# Nanobody edits at a tryptophan site on a DUF2384 protein

A tryptophan marks the site examined here on the target, a DUF2384 domain-containing protein from Variovorax. It sits in a helix, among aromatic and aliphatic side chains and near a loop glutamate. All structures are computed, and the effect of each edit is inferred from those predictions rather than measured.

Target sequence: MDQAPTQRPLHDPAGQGTADHRRLAQQLCDVVDGREILSPAKFIEMVGMDLDSFASNAHVHRSTVIRAPGAESIQSHIRTSLQVLAAVTTVSGGALKSAVFWYRNEPLAPFNYKTAESLVAEGRAADVLNLLESYQAGFVG

Starting nanobody: QVQLVETGGGLVQPGGSLRLSCTASGFSVILFSMTWYRQAPGKQRELVAVIDGIVPSTNYTDSVRGRFTISRDNTKNMVYLQMNSLKPEDTAVYYCNVKSLDSWGQGTQVTVSS

Structure prediction before any mutation:
């Protein structure tokens, strides 16, 4: 039984990113007021960040994260972040810990040594996905 | 567990060549920028070459540009330093490093001498 939503990541040419995305999304699921959401608390724990950093990256006040975790701005930020995390997890052979560390810490030379986390926070997740896709597809080199 | 092991050092005459290898475990070399450093006796450790993660653009310190080449083999999870036209001033212990993970190998000795 496949109930895939219409908002799945655009970059999934081999199907491996779909499996990693689904697995990570399942880890983040919570039910709030009878609705399934992607939990900010679970995302924070998965990535090893803190609430203030999450709120800053999502461009919301920390109280919004607490009071309204299902808000579209928060949900959209988690979905976009998850696209990148799933893609880099696929490149790393399924090693989530290494992928998370890369996401937060690896300076990306093509983007003035900004991290993937920083690029996602400034609305440039597509640039990171294009970078990962070009390598995964073998266009580099 | 992140580990880096350098091999390929040795004694070589001026003008000769060596290829250093760095075997990485616990992470993928395609994701992280990898760096070769060197340290001569009584000197500070200095950067030699960098290969960026994902898209493997390279950069070199001026004293080795045109003589040294950094590369990687993603299937073996290895990084290389091809050293050509070696000079006595290239004599040093060479270290492989992954800066983001703050991880270093034990180093391999390169000696360029007549």
């Amino acid at each position: 039984m496949d109930q895939a939503p219409t908002q799945r990541p655009l970059h999934d040419p081999a199907g491996q990113g779909t499996a990693d995305h689904r697995r990570l999304a399942q880890q983040l699921c919570d039910v709030v007021d009878g609705r399934e959401i992607l939990s900010p608390a679970k995302f924070i724990e998965m990535v090893g960040m803190d609430l203030d950093s999450f709120a800053s990256n999502a461009h919301v006040h920390r109280s919004t994260v607490i009071r309204a975790p299902g808000a579209e701005s928060i949900q959209s930020h988690i979905r976009t972040s998850l696209q990148v995390l799933a893609a880099v997890t696929t490149v790393s052979g399924g090693a989530l810990k290494s992928a998370v560390f890369w996401y937060r810490n690896e300076p990306l030379a093509p983007f003035n040594y900004k991290t993937a986390e920083s690029l996602v926070a400034e609305g440039r997740a597509a640039d990171v996905l294009n970078l990962l896709e070009s390598y995964q597809a073998g266009f580099v080199g | 567990q992140v580990q880096l092991v350098e091999t390929g050092g040795g004694l070589v005459q001026p003008g000769g060549s060596l290829r250093l290898s760095c075997t990485a475990s616990g992470f993928s070399v395609i994701l992280f920028s990898m760096t070769w450093y060197r340290q001569a006796p009584g000197k500070q450790r200095e950067l030699v070459a960098v290969i960026d993660g994902i898209v493997p653009s390279t950069n070199y310190t001026d004293s080795v540009r045109g003589r040294f080449t950094i590369s990687r083999d993603n299937t073996k999870n290895m990084v290389y330093l091809q050293m050509n036209s070696l000079k006595p001033e290239d004599t040093a212990v060479y270290y492989c490093n992954v800066k983001s993970l703050d991880s270093w190998g034990q180093g391999t000795q390169v000696t360029v001498s007549s």

Numbering is sequential along each chain and follows no antibody scheme. Each candidate is made from, and compared with, the best design so far, called the parent.

In the starting model, the nanobody's CDR1 loop makes most of the contacts. Its Leu31 rests against target Val88, Val91, Ser92 and Trp102, and forms a backbone hydrogen bond with Trp102. Binder Ile30, Phe32 and Ile54 (CDR2) cover neighboring, largely hydrophobic surface, while Ser33 and Ser100 (CDR3) hydrogen-bond to target Glu106.

## Leu31Glu

The Leu31Glu variant is predicted to bind far less tightly than the parent. The model cannot place it reliably, so its contacts are unknown. The likely cause is the cost of burying a charged carboxylate among the target's valines and Trp102. Leucine stays.

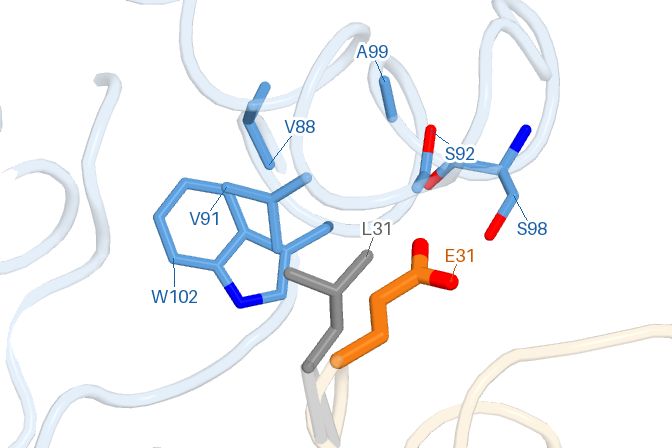
Leu31Glu, laid onto the parent's pose, near target Val88, Val91, Ser92 and Trp102, with the old side chain gray, the new one orange and target residues blue. Only one of the repeated predictions is pictured each time, with dashes for its possible hydrogen bonds; the description keeps to bonds found in a majority of the models.

## Ile30Leu/Leu31Asn/Pro56Leu

Ile30Leu/Leu31Asn/Pro56Leu compares very poorly with the parent in the prediction, and no dependable complex emerges. In the parent, Ile30 touches target Val91 and Tyr135, while Pro56 in CDR2 has no lasting contact. A polar amide in Leu31's hydrophobic surroundings is a plausible liability, but the edits cannot be separated. None is kept.

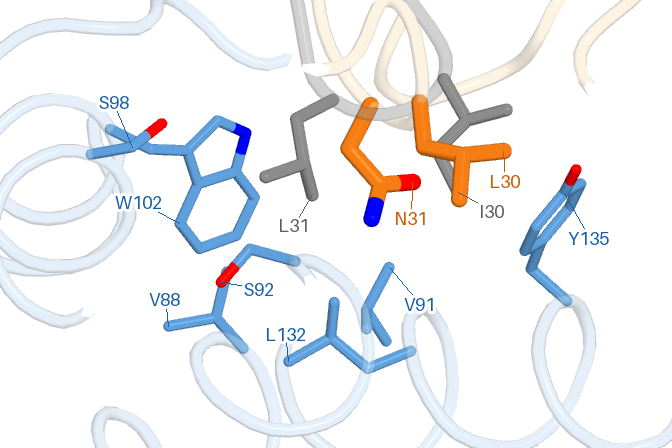
Leu31Asn and Ile30Leu, laid onto the parent's pose, near target Val88, Val91, Trp102 and Tyr135.

## Ile54Leu

Against the parent, Ile54Leu likely wins on predicted binding. Leucine keeps isoleucine's contacts with target Trp102, Leu131 and Tyr135, and also reaches Leu132. Moving the branch one carbon outward seems to fit this hydrophobic patch better at the same size. This candidate becomes the parent.

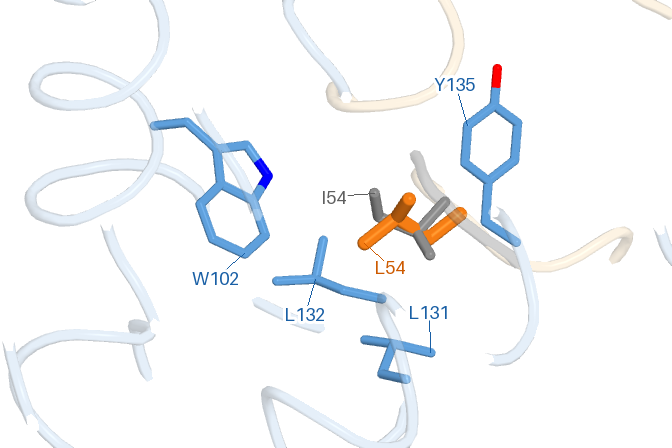
Ile54Leu with target Trp102, Leu131, Leu132 and Tyr135.

## Ile30Trp/Leu54Trp/Val55Phe

The Ile30Trp/Leu54Trp/Val55Phe change seems to hurt badly, and the model finds no trustworthy placement. In the parent, Ile30 and Leu54 both lie against target Tyr135, and Val55 grazes target Pro110 and Leu131. Three large rings may overcrowd this area. The parent stands.

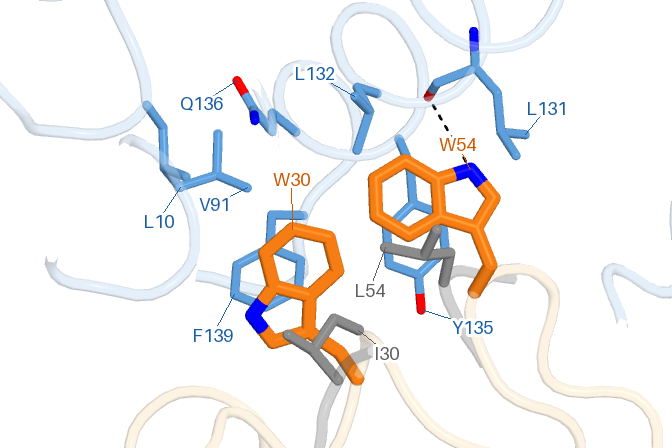
Leu54Trp and Ile30Trp near target Val91, Leu131, Leu132 and Tyr135.

## Ser28Thr/Val29Ile/Leu101Arg

With Ser28Thr/Val29Ile/Leu101Arg, the complex is expected to form more readily. Arg101 in CDR3 keeps leucine's contact with target Phe101 and adds a hydrogen bond to target Ser98, as suits a long side chain with a polar tip. In CDR1, Thr28 only brushes target Val91 and Ser92, position 29 still makes no stable contact, and Leu31 loses target Ser92. No single edit can be credited, and all three are carried forward.

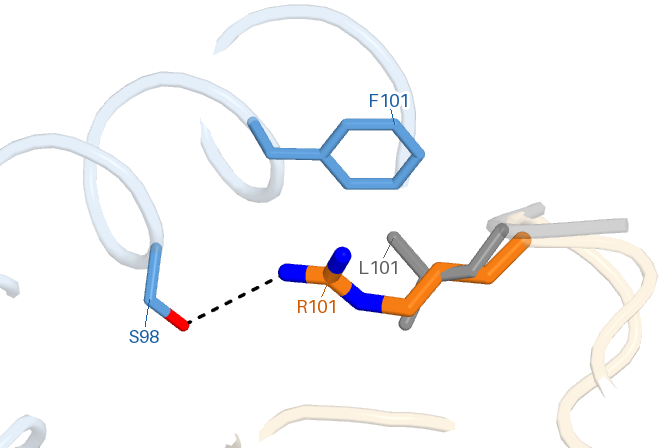
Leu101Arg with target Ser98 and Phe101.

## Leu31Met/Phe32Leu/Val55Ala

The modelled Leu31Met/Phe32Leu/Val55Ala complex is much weaker than the parent's. Met31 keeps the backbone hydrogen bond but trades target Val88 for Ser92 and Tyr135. Leu32 holds target Phe101 and Trp102 but loses Glu106, and Ala55 falls short of target Pro110. Elsewhere, some contacts form while others break, including that between Leu54 and target Trp102. Retaining hydrophobic character is apparently not enough, and the edits are dropped.

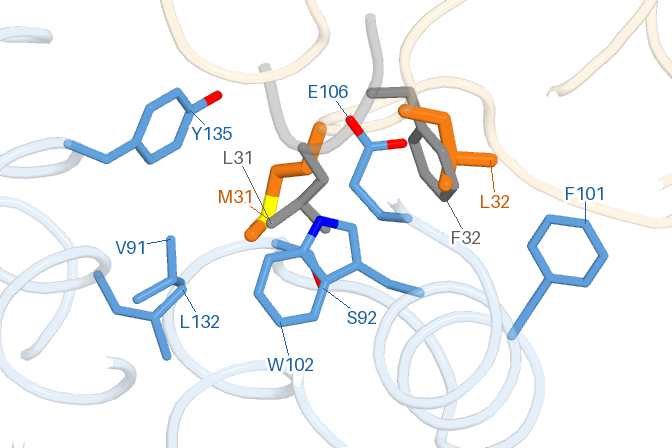
Leu31Met and Phe32Leu with target Val91, Phe101, Trp102, Glu106 and Tyr135.

## Phe32Met/Leu54Ala/Ser100Leu

Phe32Met/Leu54Ala/Ser100Leu comes out about equivalent to the parent in the prediction. The nanobody shifts, with Met32 touching target Ser98, Phe101 and Trp102, and Ala54 retaining only target Leu131. Leu100 gives up the hydrogen bond to target Glu106 and meets Asn105 instead. Binder Leu31 leaves target Val88 for Leu132 and Tyr135, which may compensate for the smaller residue at position 54. The parent is retained.

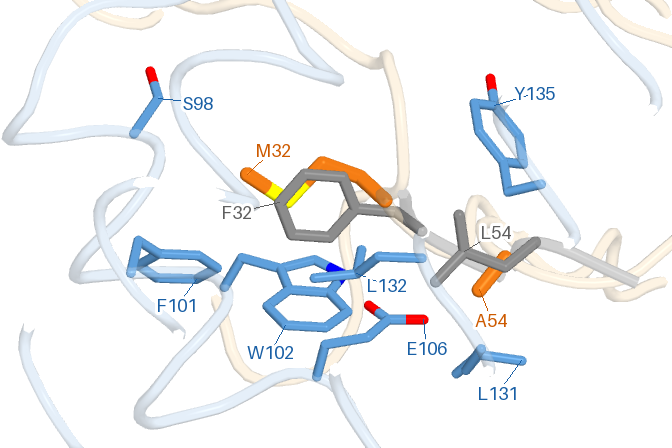
Phe32Met and Leu54Ala with target Ser98, Phe101, Trp102 and Leu131.

## Phe32Lys

Phe32Lys likely loses by a wide margin on computed binding. The nanobody adopts a different pose, in which Lys32 hydrogen-bonds to the backbone of target Tyr135 and lies against Phe139. A charged side chain appears to be a poor substitute for the ring beside target Phe101 and Trp102, even with Glu106 nearby. Phenylalanine stays.

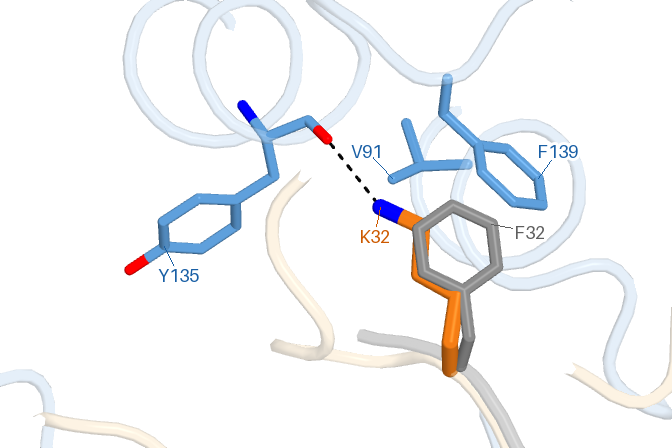
Phe32Lys near target Val91, Tyr135 and Phe139, with the parent laid onto the new pose.

## Phe27Met

The Phe27Met change seems to do little in the model. Phe27 in CDR1 only skims target Ser98, and methionine makes no persistent contact, so there is probably little to lose here. The edit is not adopted.

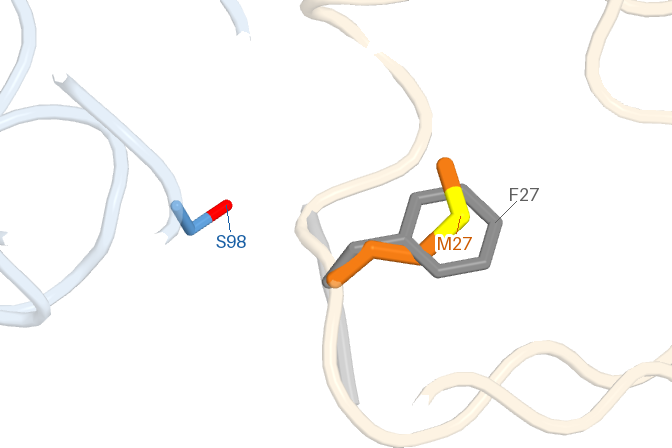
Phe27Met near target Ser98.

## Phe32Ser/Leu54Phe

With Phe32Ser/Leu54Phe, the complex is expected to form far less readily. Ser32 loses target Phe101 and scarcely reaches Trp102 and Glu106, whereas Phe54 keeps leucine's partners and adds target Leu108. The pose shifts, and binder Leu31, Asp52 and Val55 lose target Val88, Ala109 and Pro110, respectively. Losing the ring at position 32 may outweigh the added contacts, or Phe54 may itself displace the nanobody. Neither edit is kept.

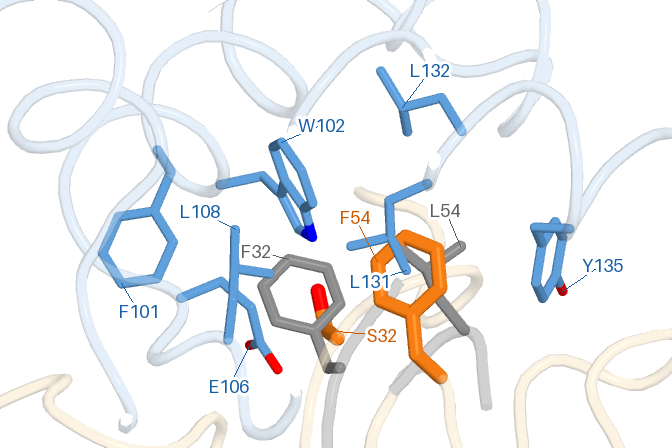
Leu54Phe and Phe32Ser with target Trp102, Glu106, Leu108, Leu131 and Tyr135.

## Leu31Phe

The Leu31Phe variant is predicted to bind much less tightly than the parent. Phe31 keeps the backbone hydrogen bond and both target valines, and gains Ser92 and Tyr135, but no longer rests against Trp102. Binder Leu54, Val55 and Ser100 also lose close contact with target Leu132, Pro110 and Glu106, respectively. The ring is probably too bulky to let the rest of the interface settle, so leucine stays.

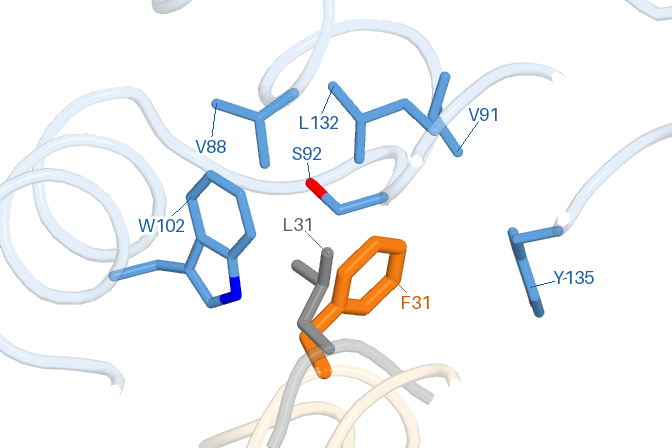
Leu31Phe with target Val88, Val91, Ser92, Trp102 and Tyr135.

## Gly53Ala

Gly53Ala ranks above the parent in the prediction. Glycine at this CDR2 position has no regular contact, whereas alanine touches target Glu106, although binder Ser33 loses its side-chain hydrogen bond to that residue. The methyl group may fill a small gap or stiffen the loop. This candidate becomes the parent.

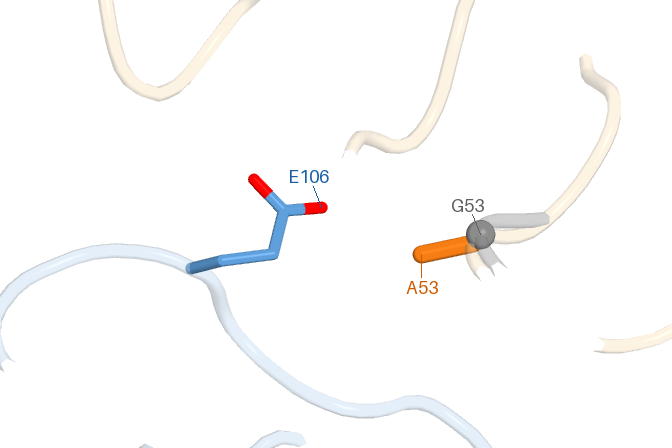
Gly53Ala with target Glu106.

## Ile30Leu

Against the parent, Ile30Leu likely loses heavily on predicted binding. Both isomers touch target Tyr135, but binder Leu31, Asp52 and Leu54 now lose target Val91, Ala109 and Leu132, respectively. Isoleucine's branch near the backbone may help hold CDR1 in a shape that seats the other contacts. It is retained.

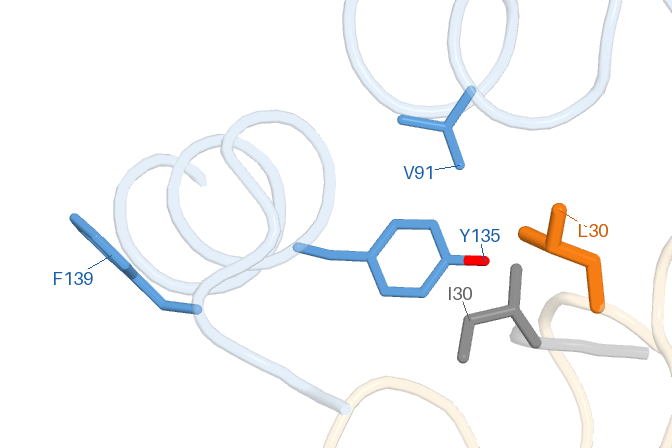
Ile30Leu near target Val91, Tyr135 and Phe139.

## Leu31Val/Ser33Val/Leu54Met

The Leu31Val/Ser33Val/Leu54Met change seems to hurt severely, leaving the model without a credible complex. The edits shorten the side chain facing target Val88, Val91 and Trp102, put a nonpolar group near target Glu106, and unbranch position 54. Any of these could contribute, and all are dropped.

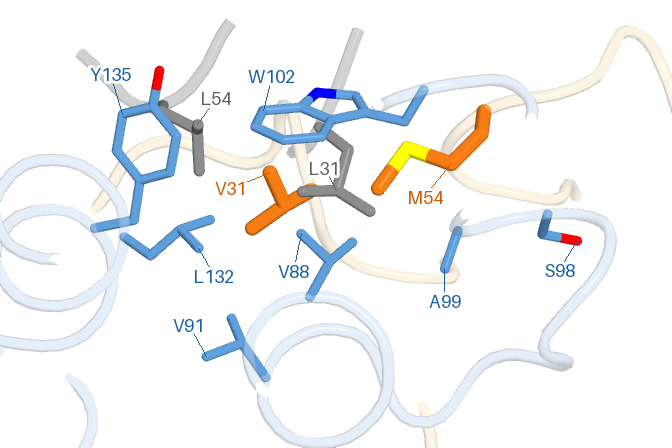
Leu31Val and Leu54Met near target Val88, Val91, Trp102, Leu132 and Tyr135.

## Phe32Tyr/Arg101Leu

With Phe32Tyr/Arg101Leu, the complex is expected to form more readily. Tyr32 keeps an aromatic ring against target Trp102 and Glu106 but loses Phe101, and Leu31 regains target Ser92. In the parent, Arg101 already lacks its hydrogen bond to target Ser98, and the restored leucine preserves the contact with Phe101. The contacts do not clearly explain the gain or assign it to either edit. Both are carried forward.

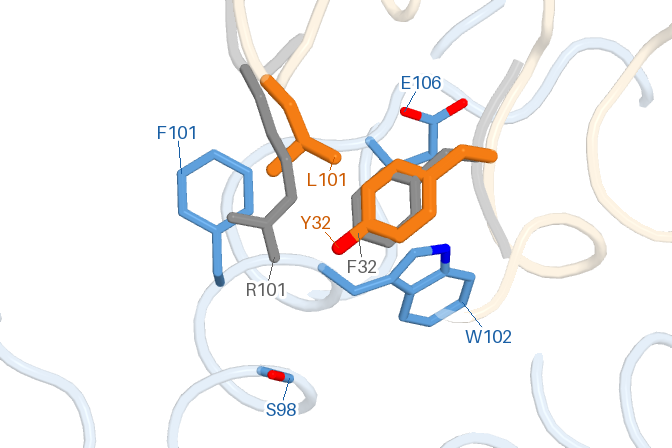
Phe32Tyr and Arg101Leu with target Ser98, Phe101, Trp102 and Glu106.

## Tyr32Val

The modelled Tyr32Val complex is far weaker than the parent's. Valine still touches target Glu106 but loses Trp102, probably because it is too short to reach it. Tyrosine stays.

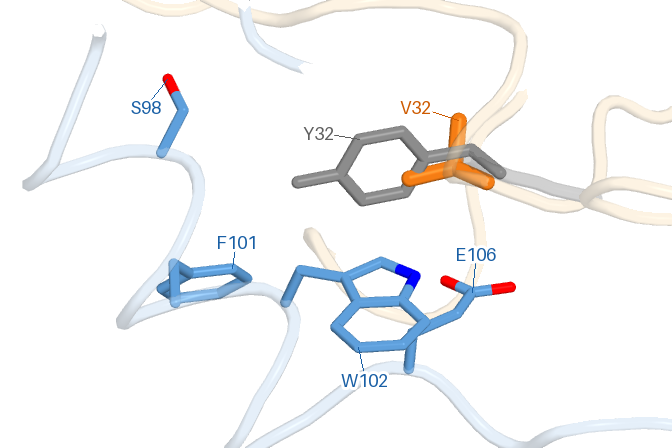
Tyr32Val near target Phe101, Trp102 and Glu106.

## The resulting design

The best design overall is the Phe32Tyr/Arg101Leu candidate, which differs from the start by Ser28Thr/Val29Ile/Phe32Tyr/Gly53Ala/Ile54Leu. Its interface is modelled with confidence, and it is predicted to bind far better than the starting nanobody.

Final sequence: QVQLVETGGGLVQPGGSLRLSCTASGFTIILYSMTWYRQAPGKQRELVAVIDALVPSTNYTDSVRGRFTISRDNTKNMVYLQMNSLKPEDTAVYYCNVKSLDSWGQGTQVTVSS

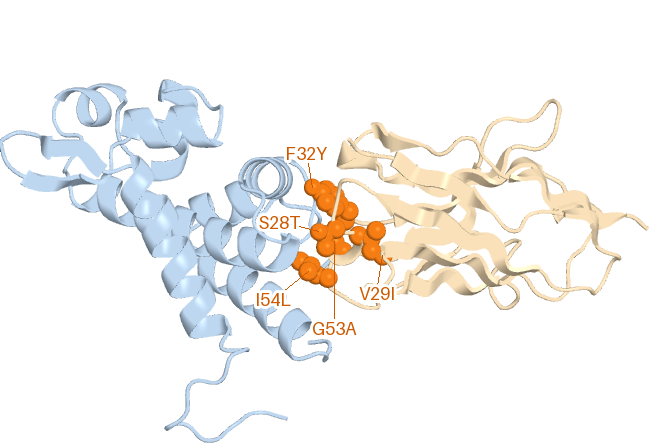
The whole final complex, with the target pale blue, the binder pale orange and side chains that differ from the start as orange spheres.

## What the target wants from a binder

The predictions favor closely fitted hydrophobic side chains around target Trp102, supplied by binder positions 31, 32 and 54. Position 31 favors leucine, which also covers target Val88, Val91 and Ser92 and makes the backbone hydrogen bond to Trp102. Position 32 favors tyrosine or phenylalanine, with methionine tolerated in one shifted combination. At position 54, leucine is preferred to isoleucine against target Leu131, Leu132 and Tyr135, although alanine is tolerated in that same combination. Position 30 favors isoleucine against target Tyr135.

Around this core, the best model pairs target Glu106 with the Ser33 backbone and Ser100, and places binder Asp52, Val55 and Leu101 against target Ala109, Pro110 and Phe101. Alanine is favored over glycine at position 53, though its contact with Glu106 is not prominent in the final model.

The predictions argue against charge at positions 31 and 32, an aromatic ring at 31 and a short side chain at 32. Large rings at 30, 54 and 55 also fare poorly, but appear only in combinations. Even a swap between isomers matters on this surface, so each edit is best judged by what it does to the whole interface.